The target is a DUF771 domain-containing protein.

Target sequence: MARGDFFLDKKEICNKLCISPEFFDLHFKKDPRLRVIEVKRKRKSWWETEKAKSVLTEIMYELSE

Starting antibody Fv: VH: QVQLVQSGAEVKKPGASVKVSCKASGYTFRRRTINWVRQATGQGLEWMGWILTRSGMTGYAQKFQGRVTMTRNTSISTAYMELSSLRSEDTAVYYCARVKYTKNYITLDYWGQGTTVTVSS VL: QSVLTQPPSVSAAPGQKVTISCSGSSSNIGAEAVSWYQQLPGTAPKLLIYDNSKRPSGIPDRFSGSKSGTSATLGITGLQTGDEADYYCGTLDESLNYDTVFGGGTKLTVL

Backbone model:
């Protein structure tokens, strides 16, 4: 679900970053900075939007190096 | 040349606070996370936490949650670690280190020279 | 007590080979990549091995790393007196909310 107001799910993160779910799992999912802000319920994860954008942006720049 | 230069040694009494600085040069400071790691005399390395230098967002080891504050000033490429309510077991060398992003996300490729903090009663 | 177990010390003569073990669990070494650090006397640690087996630029190939199951191994061949140092393994631990954990360190003596 791609609302993005307060929290992002994996699908919305992948859409915003223009990456595949497999790329997310390989390069982002295990990053401890992202895991610290992860909210889990049953089988689904969300990340608070402003903190997630900060972490995701930094990881993306580091991957491009 | 990447370099992390830390502030000088500190002697503190129990209950005080200490703030250690870590000035970076030779790379784009705001694009690399800084970790803090300490080492008591004759002991191993103990991870304290990290700071995203661009945003200031932090993640702390549970042991230090509530006593440690990590900050930075991007205009002078400097990270800070403040530890409060000091006790004798906080006597250690405190290191800052830059993250190299790899699959495991724990790789610390450049380290500061260390700052000795002595807590004596 | 460290989460990762290393022998406290190892020793060998110049030119010989040593291995340094790092024993963990399914929540750390079994799930995450391992790094190794060298700490020469009186100095800060230095990255030797990352991502289980990769060497940063400037680290000679006589330093090697591997992992199997829940254990990791640092190998050093052609020992030199300048290799006398403390060696630490490090990784993430899922059971500690992905905190970084280090082994207790191994003192290498070259005699």
């Amino acid at each position: 679900m791609a609302r993005g107001d307060f929290f992002l799910d994996k699908k919305e993160i992948c859409n915003k970053l223009c990456i595949s779910p497999e790329f997310f799992d390989l390069h982002f999912k295990k990053d401890p900075r992202l895991r610290v802000i992860e909210v889990k319920r049953k089988r689904k994860s969300w990340w608070e939007t402003e903190k997630a954008k900060s972490v995701l942006t930094e990881i993306m720049y580091e991957l491009s190096e | 040349q990447v370099q992390l230069v830390q502030s000088g040694a500190e002697v503190k009494k129990p209950g005080a606070s200490v703030k250690v600085s870590c000035k970076a040069s030779g790379y784009t400071f705001r694009r690399r996370t800084i970790n803090w790691v300490r080492q008591a005399t004759g002991q191993g390395l103990e991870w304290m936490g990290w700071i995203l230098t661009r945003s200031g967002m932090t993640g702390y080891a549970q042991k230090f949650q509530g006593r440690v504050t990590m900050t930075r000033n991007t205009s002078i490429s400097t990270a800070y670690m403040e530890l409060s309510s000091l006790r004798s077991e906080d006597t250690a060398v405190y290191y800052c280190a830059r993250v190299k992003y790899t699959k495991n996300y724990i790789t610390l490729d450049y380290w500061g020279q260390g700052t000795t903090v002595t807590v004596s009663s | 007590q460290s989460v990762l177990t290393q022998p406290p010390s190892v020793s060998a003569a110049p030119g010989q080979k040593v291995t340094i073990s790092c024993s963990g669990s399914s929540s750390n070494i079994g799930a995450e990549a391992v790094s190794w650090y060298q700490q020469l006397p009186g100095t800060a640690p230095k990255l030797l091995i990352y991502d289980n087996s990769k060497r940063p630029s400037g680290i000679p190939d006589r330093f090697s790393g591997s992992k199997s199951g829940t254990s990791a191994t640092l190998g050093i061949t052609g020992l030199q007196t300048g290799d006398e140092a403390d060696y630490y393994c490090g990784t993430l631990d899922e059971s500690l909310n992905y905190d970084t954990v280090f082994g207790g360190g191994t003192k290498l003596t070259v005699l």

All structures and binding outcomes here are computed predictions, not measurements.

Round 1 makes the replacement H:Y101F in CDR-H3 (H: and L: mark the binder's heavy and light chains, target residues have no prefix, and each chain is numbered sequentially). The tyrosine rests against E62. The predicted effect on binding is essentially null, so the starting design remains the incumbent, the best so far. Phenylalanine also rests against E62, suggesting that the hydroxyl adds little in this pose.

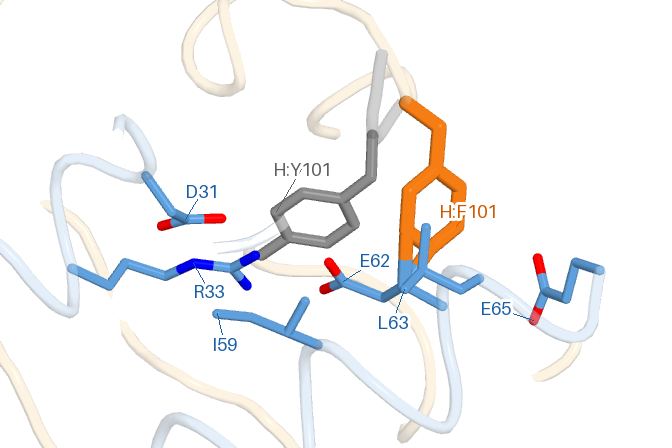
H:Y101F near I59, E62 and L63, with the old side chain gray, the new one orange and target residues blue. Throughout, dashed lines are the polar contacts of just the one model drawn; some don't hold up in repeat predictions, and the text doesn't count them.

Round 2 tries H:R31N in CDR-H1, where arginine only grazes E58 and E62. The result is a predicted improvement and becomes the incumbent. Asparagine lies against Y61 and E65 and hydrogen-bonds to E65. Nearby, H:T33 gains side-chain and backbone hydrogen bonds to E58, while H:S55 loses its bond to S54. The shorter polar residue may let the loop settle better against the target helix.

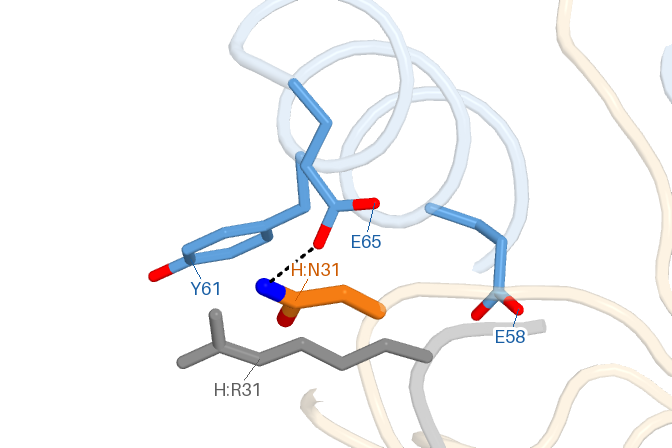
H:R31N with target residues E58, Y61 and E65.

Round 3 tests L:N97D in CDR-L3, where asparagine brushes V36. When this replacement enters the incumbent, predicted binding declines, and it is dropped. Aspartate sits against V36, and a hydrogen bond to the H27 backbone passes from H:Y101 to H:Y105. Holding a charge against a nonpolar valine probably costs more than the contact returns.

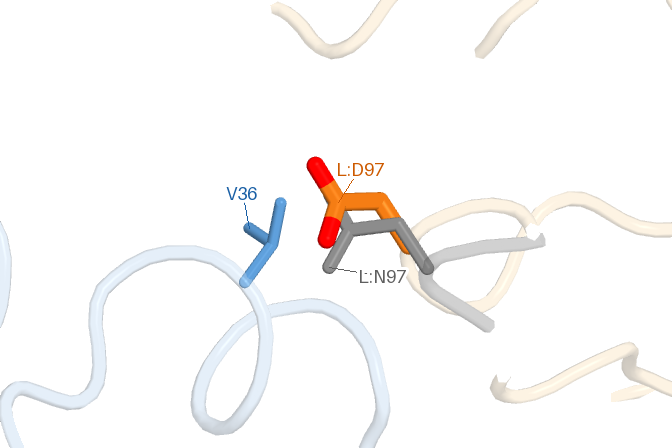
L:N97D beside target residue V36.

Round 4 introduces H:Y101W. In the current incumbent, this tyrosine hydrogen-bonds to the backbone and side chain of H27 and nestles among H27, I59, E62 and L63. The computed effect on binding is neutral, and tyrosine stays. Tryptophan only skims H27 and E62, but H:T53 gains a hydrogen bond to E58, which may offset the loss.

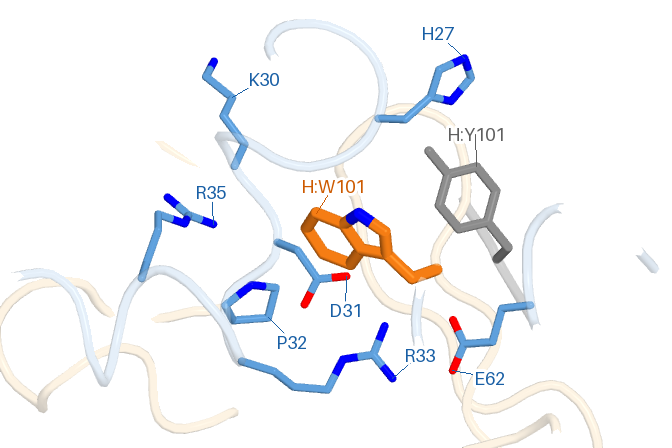
H:Y101W with H27, P32, R33 and E62 of the target.

Round 5 pairs two CDR-H3 replacements, H:Y101I/H:T107K. The tyrosine has the contacts just described, while the threonine has no lasting contact with the target. The pair improves on the incumbent in prediction, and both are carried forward. Isoleucine merely grazes D31, R33 and E62, lysine finds no steady partner, and L:Y98 loses contact with P32. These contacts do not explain the gain, and this round alone cannot credit either replacement.

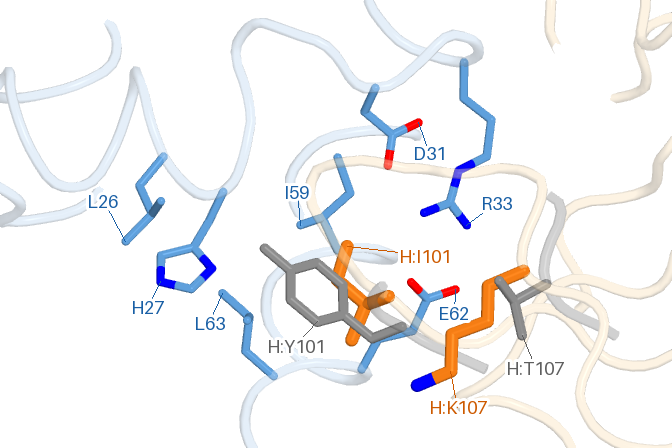
H:Y101I/H:T107K with target residues including H27, D31, R33 and E62.

Round 6 makes H:R32F in CDR-H1, where arginine leans on E62 and forms a salt bridge with E65. With phenylalanine in place, predicted binding falls sharply, and the incumbent stands. The variant cannot be placed reliably on the target, so its contacts are unknown. A nonpolar ring is presumably a poor substitute for a positive charge beside two glutamates.

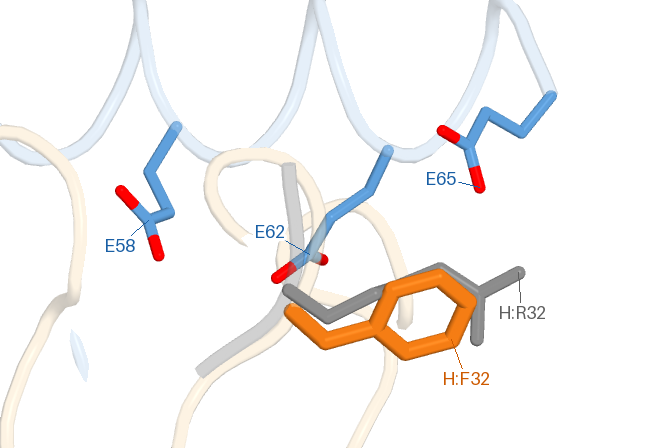
H:R32F laid onto the earlier design's pose, near E58, E62 and E65.

Round 7 changes CDR-H2 with H:R54G/H:S55A. The arginine lies against Y61, and the serine lightly touches S54. The predicted effect on binding is strongly unfavorable, and neither is kept. Both new residues hydrogen-bond to E58 through their backbones, and alanine meets S54, but position 54 no longer reaches Y61 and H:T33 loses both bonds to E58. Glycine's flexibility may rearrange the grip on that glutamate, although the two replacements cannot be judged separately.

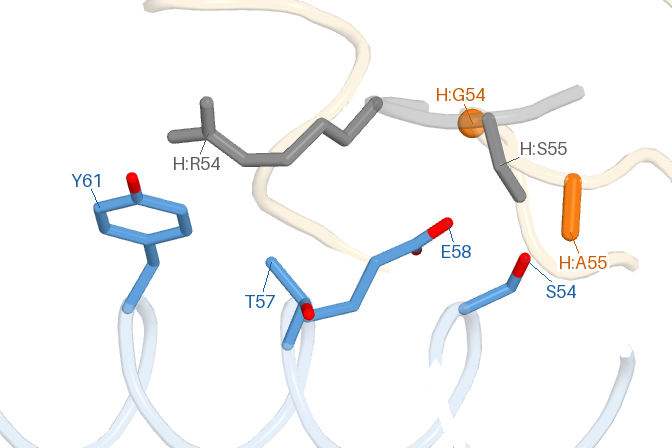
H:R54G/H:S55A with S54, T57, E58 and Y61 of the target.

Round 8 combines H:N31V/H:R54Y. Both original residues touch Y61, and the asparagine also contacts and hydrogen-bonds to E65. The pair is a large predicted regression from the incumbent and is set aside. Valine keeps only Y61, while tyrosine contacts T57 and Y61 and bonds to E58 through its backbone. H:R32 leaves E62, and H:T33 again loses both bonds to E58. The lost polar contacts are a plausible cause, though neither replacement can be singled out.

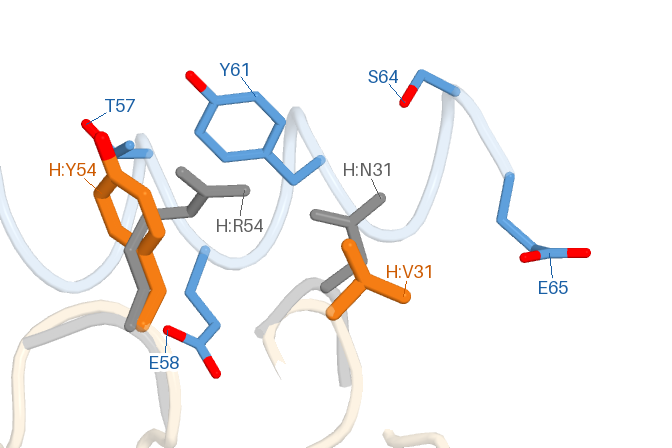
H:N31V/H:R54Y near T57, E58, Y61 and E65.

Round 9 applies H:I101Y, returning tyrosine to where isoleucine grazes D31, R33 and E62. When it is introduced, predicted binding improves greatly, giving a new incumbent. Tyrosine now lies against P32 and R33 and hydrogen-bonds to E62 through its backbone. H:K100 gains contact with E62, and H:T102 gains contact with I59 and a backbone bond to E62.

This design differs from the round 2 incumbent only by H:T107K, so that replacement accounts for its advantage over that design. Since the lysine has no steady target contact, it probably acts indirectly, perhaps by favoring another shape of CDR-H3.

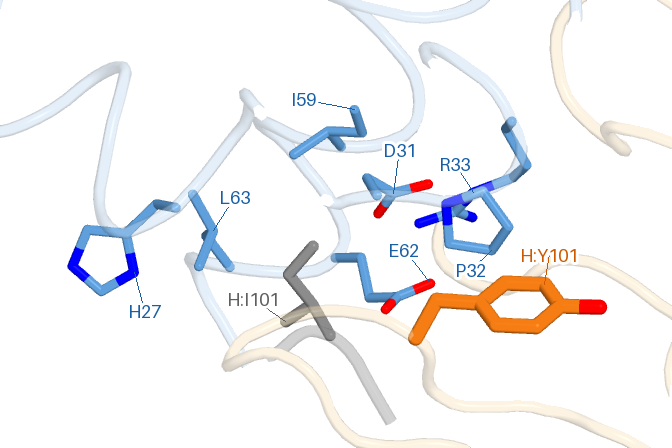
H:I101Y with target residues including P32, R33, I59 and E62.

Round 10 tries L:E32D/L:Y98A. The CDR-L1 glutamate forms a salt bridge with R35, and the CDR-L3 tyrosine covers P32, R35 and V36. The modelled effect on binding is unfavorable, so the incumbent remains. Aspartate only brushes K30, and alanine retains just P32. L:E94 takes up a salt bridge with R35 and the L:A31 backbone bonds to K30, but these apparently fail to compensate for shortening the two side chains together.

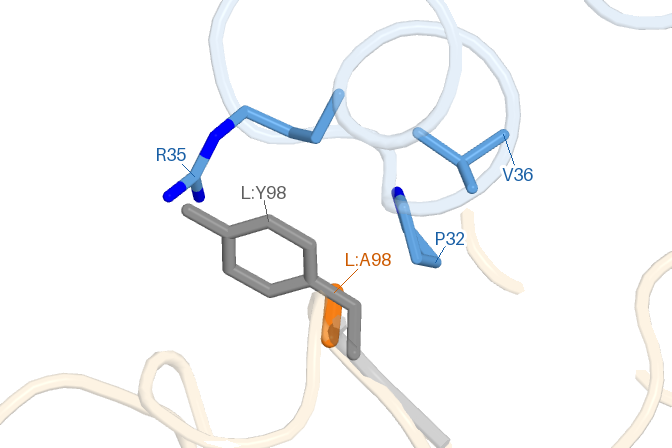
L:Y98A with P32, R35 and V36 of the target.

Round 11 tests L:L92W in CDR-L3, where leucine rests on P32. The prediction shows no real change from the incumbent, and leucine stays. Tryptophan rests on the same proline, while H:N104 gains a hydrogen bond to the L26 backbone and L:N97 loses V36. Leucine seems to supply all the nonpolar surface this spot needs.

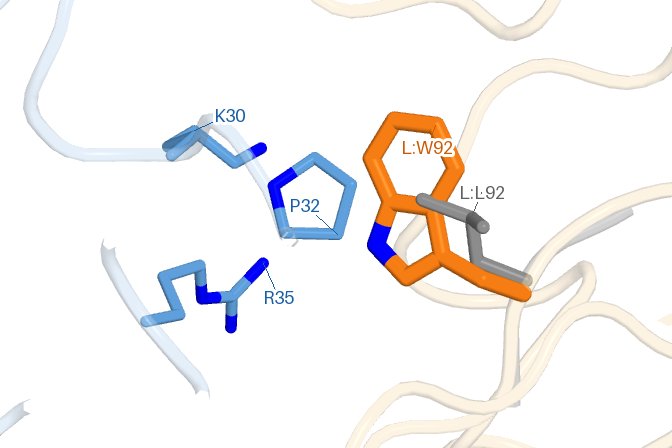
L:L92W near K30, P32 and R35.

Round 12 makes H:S55T, at a serine that now sits against S54. With threonine introduced, predicted binding holds steady, and the incumbent is unchanged. Threonine keeps the contact and adds a hydrogen bond to S54. Such a bond may bring little when it merely replaces bonds to water.

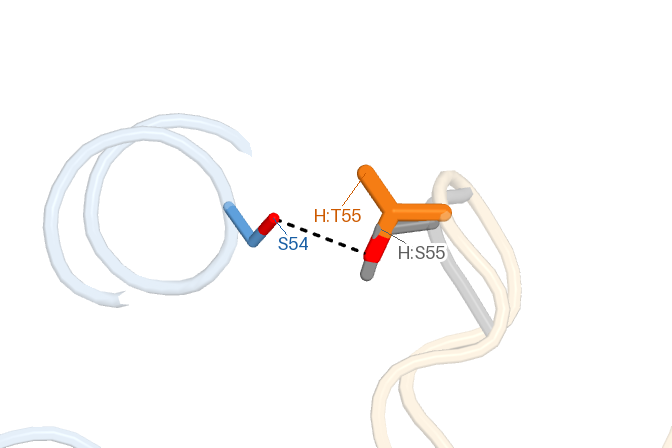
H:S55T beside target residue S54.

Round 13 introduces H:R32H, replacing the arginine that contacts E62 and pairs with E65. The predicted effect on binding is unfavorable, and arginine is retained. Histidine touches and hydrogen-bonds to E65, and H:T28 adds a bond there too, but the salt bridge and E62 contact disappear, and H:T102 leaves I59. Together with round 6, this suggests that arginine's reach and charge suit the site better than either ring.

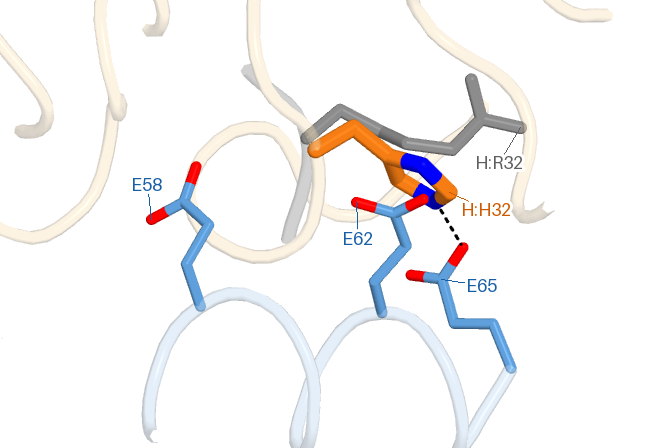
H:R32H with target glutamates E58, E62 and E65.

Round 14 tries H:K103G in CDR-H3, where lysine scarcely reaches H27. Computed binding is about level with the incumbent, which stays. Glycine makes no lasting contact, and H:N104 gains a hydrogen bond to the L26 backbone. This lysine side chain appears to contribute little.

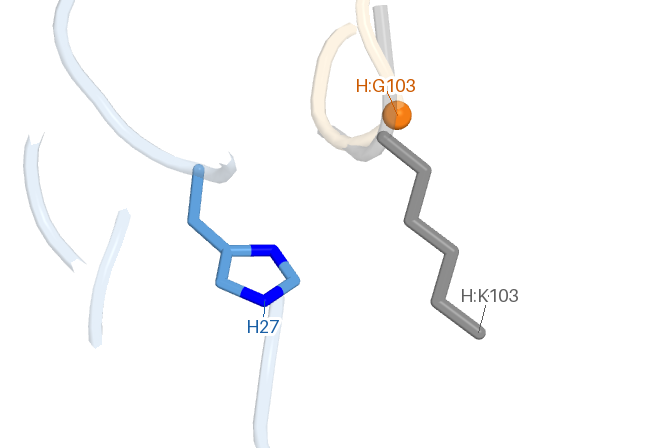
H:K103G near target residue H27.

Round 15 tests H:N31H, where asparagine now simply lies against E65. When histidine takes its place, predicted binding stays about the same, so asparagine is kept. Histidine touches both Y61 and E65, while H:R32 loses its salt bridge to E65. The changes may cancel, or the bridge may be only part of that arginine's value.

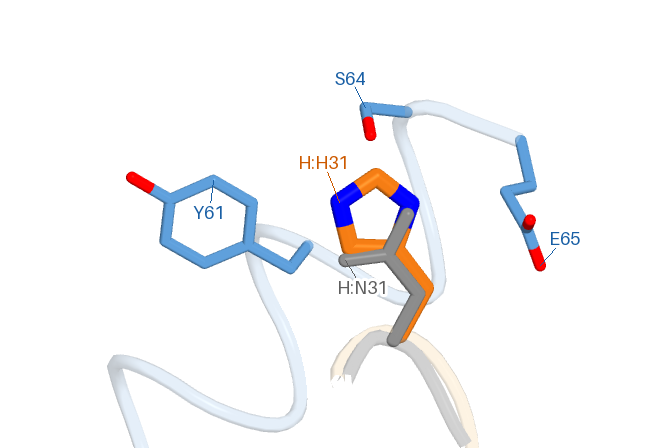
H:N31H with Y61, S64 and E65 of the target.

Round 16 combines H:T33S/L:Y98H. The CDR-H1 threonine hydrogen-bonds to R33 and, through side chain and backbone, to E58, while the tyrosine covers P32, R35 and V36. The predicted effect on binding is strongly unfavorable, and the pair is dropped. Serine keeps only the R33 bond, and histidine keeps R35 and V36 but loses P32. H:L52 also leaves S54, and H:T102 loses I59 and its backbone bond to E62. The smaller side chains may unsettle several loops, though their individual shares are unknown.

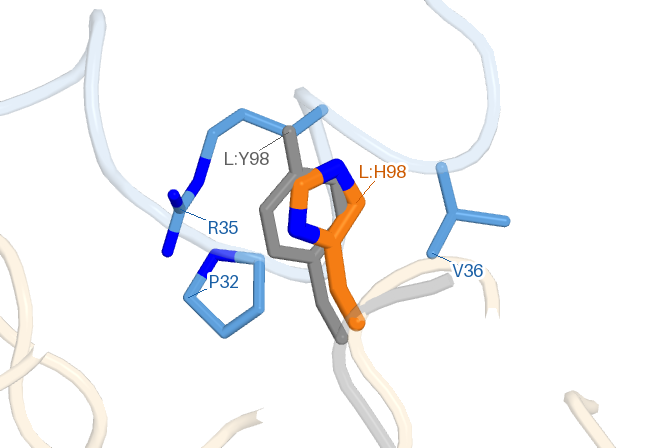
L:Y98H near P32, R35 and V36.

The best design overall is the round 9 incumbent, which carries H:R31N/H:T107K. Its predicted binding is far better than that of the start, and its interface is modelled with confidence.

Final sequence: VH: QVQLVQSGAEVKKPGASVKVSCKASGYTFRNRTINWVRQATGQGLEWMGWILTRSGMTGYAQKFQGRVTMTRNTSISTAYMELSSLRSEDTAVYYCARVKYTKNYIKLDYWGQGTTVTVSS VL: QSVLTQPPSVSAAPGQKVTISCSGSSSNIGAEAVSWYQQLPGTAPKLLIYDNSKRPSGIPDRFSGSKSGTSATLGITGLQTGDEADYYCGTLDESLNYDTVFGGGTKLTVL

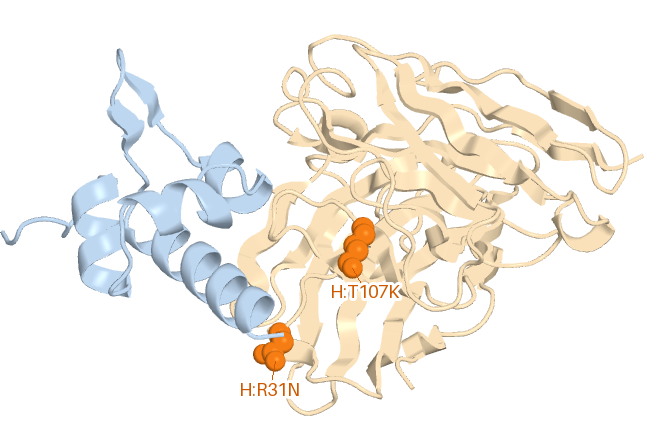
The whole final complex, with the target pale blue, the binder pale orange and the H:N31 and H:K107 side chains as orange spheres.

The predictions favor a binder that meets the target's acidic run of E58, E62 and E65 with hydrogen bonds and positive charge. That means arginine at H:32, a compact polar residue such as asparagine or histidine at H:31, and threonine at H:33, whose bonds to E58 vanish in three strongly unfavorable paired replacements. In CDR-H3, they favor H:Y101 together with H:K107, an arrangement in which the ring lies on P32 and R33 and the loop backbone holds E62.

Around this core, the best model places the nonpolar H:W50, H:L52 and H:M57 over the patch formed by R33, K51, S54 and V55. The acidic L:E32 pairs with R35, the aromatic L:Y98 covers P32, R35 and V36, and either leucine or tryptophan serves at L:92. Threonine at H:55 and glycine at H:103 are tolerated. The predictions disfavor phenylalanine or histidine at H:32 and aspartate at L:97, and, on the evidence of paired replacements only, they caution against replacing H:R54 or shrinking H:T33, L:E32 or L:Y98.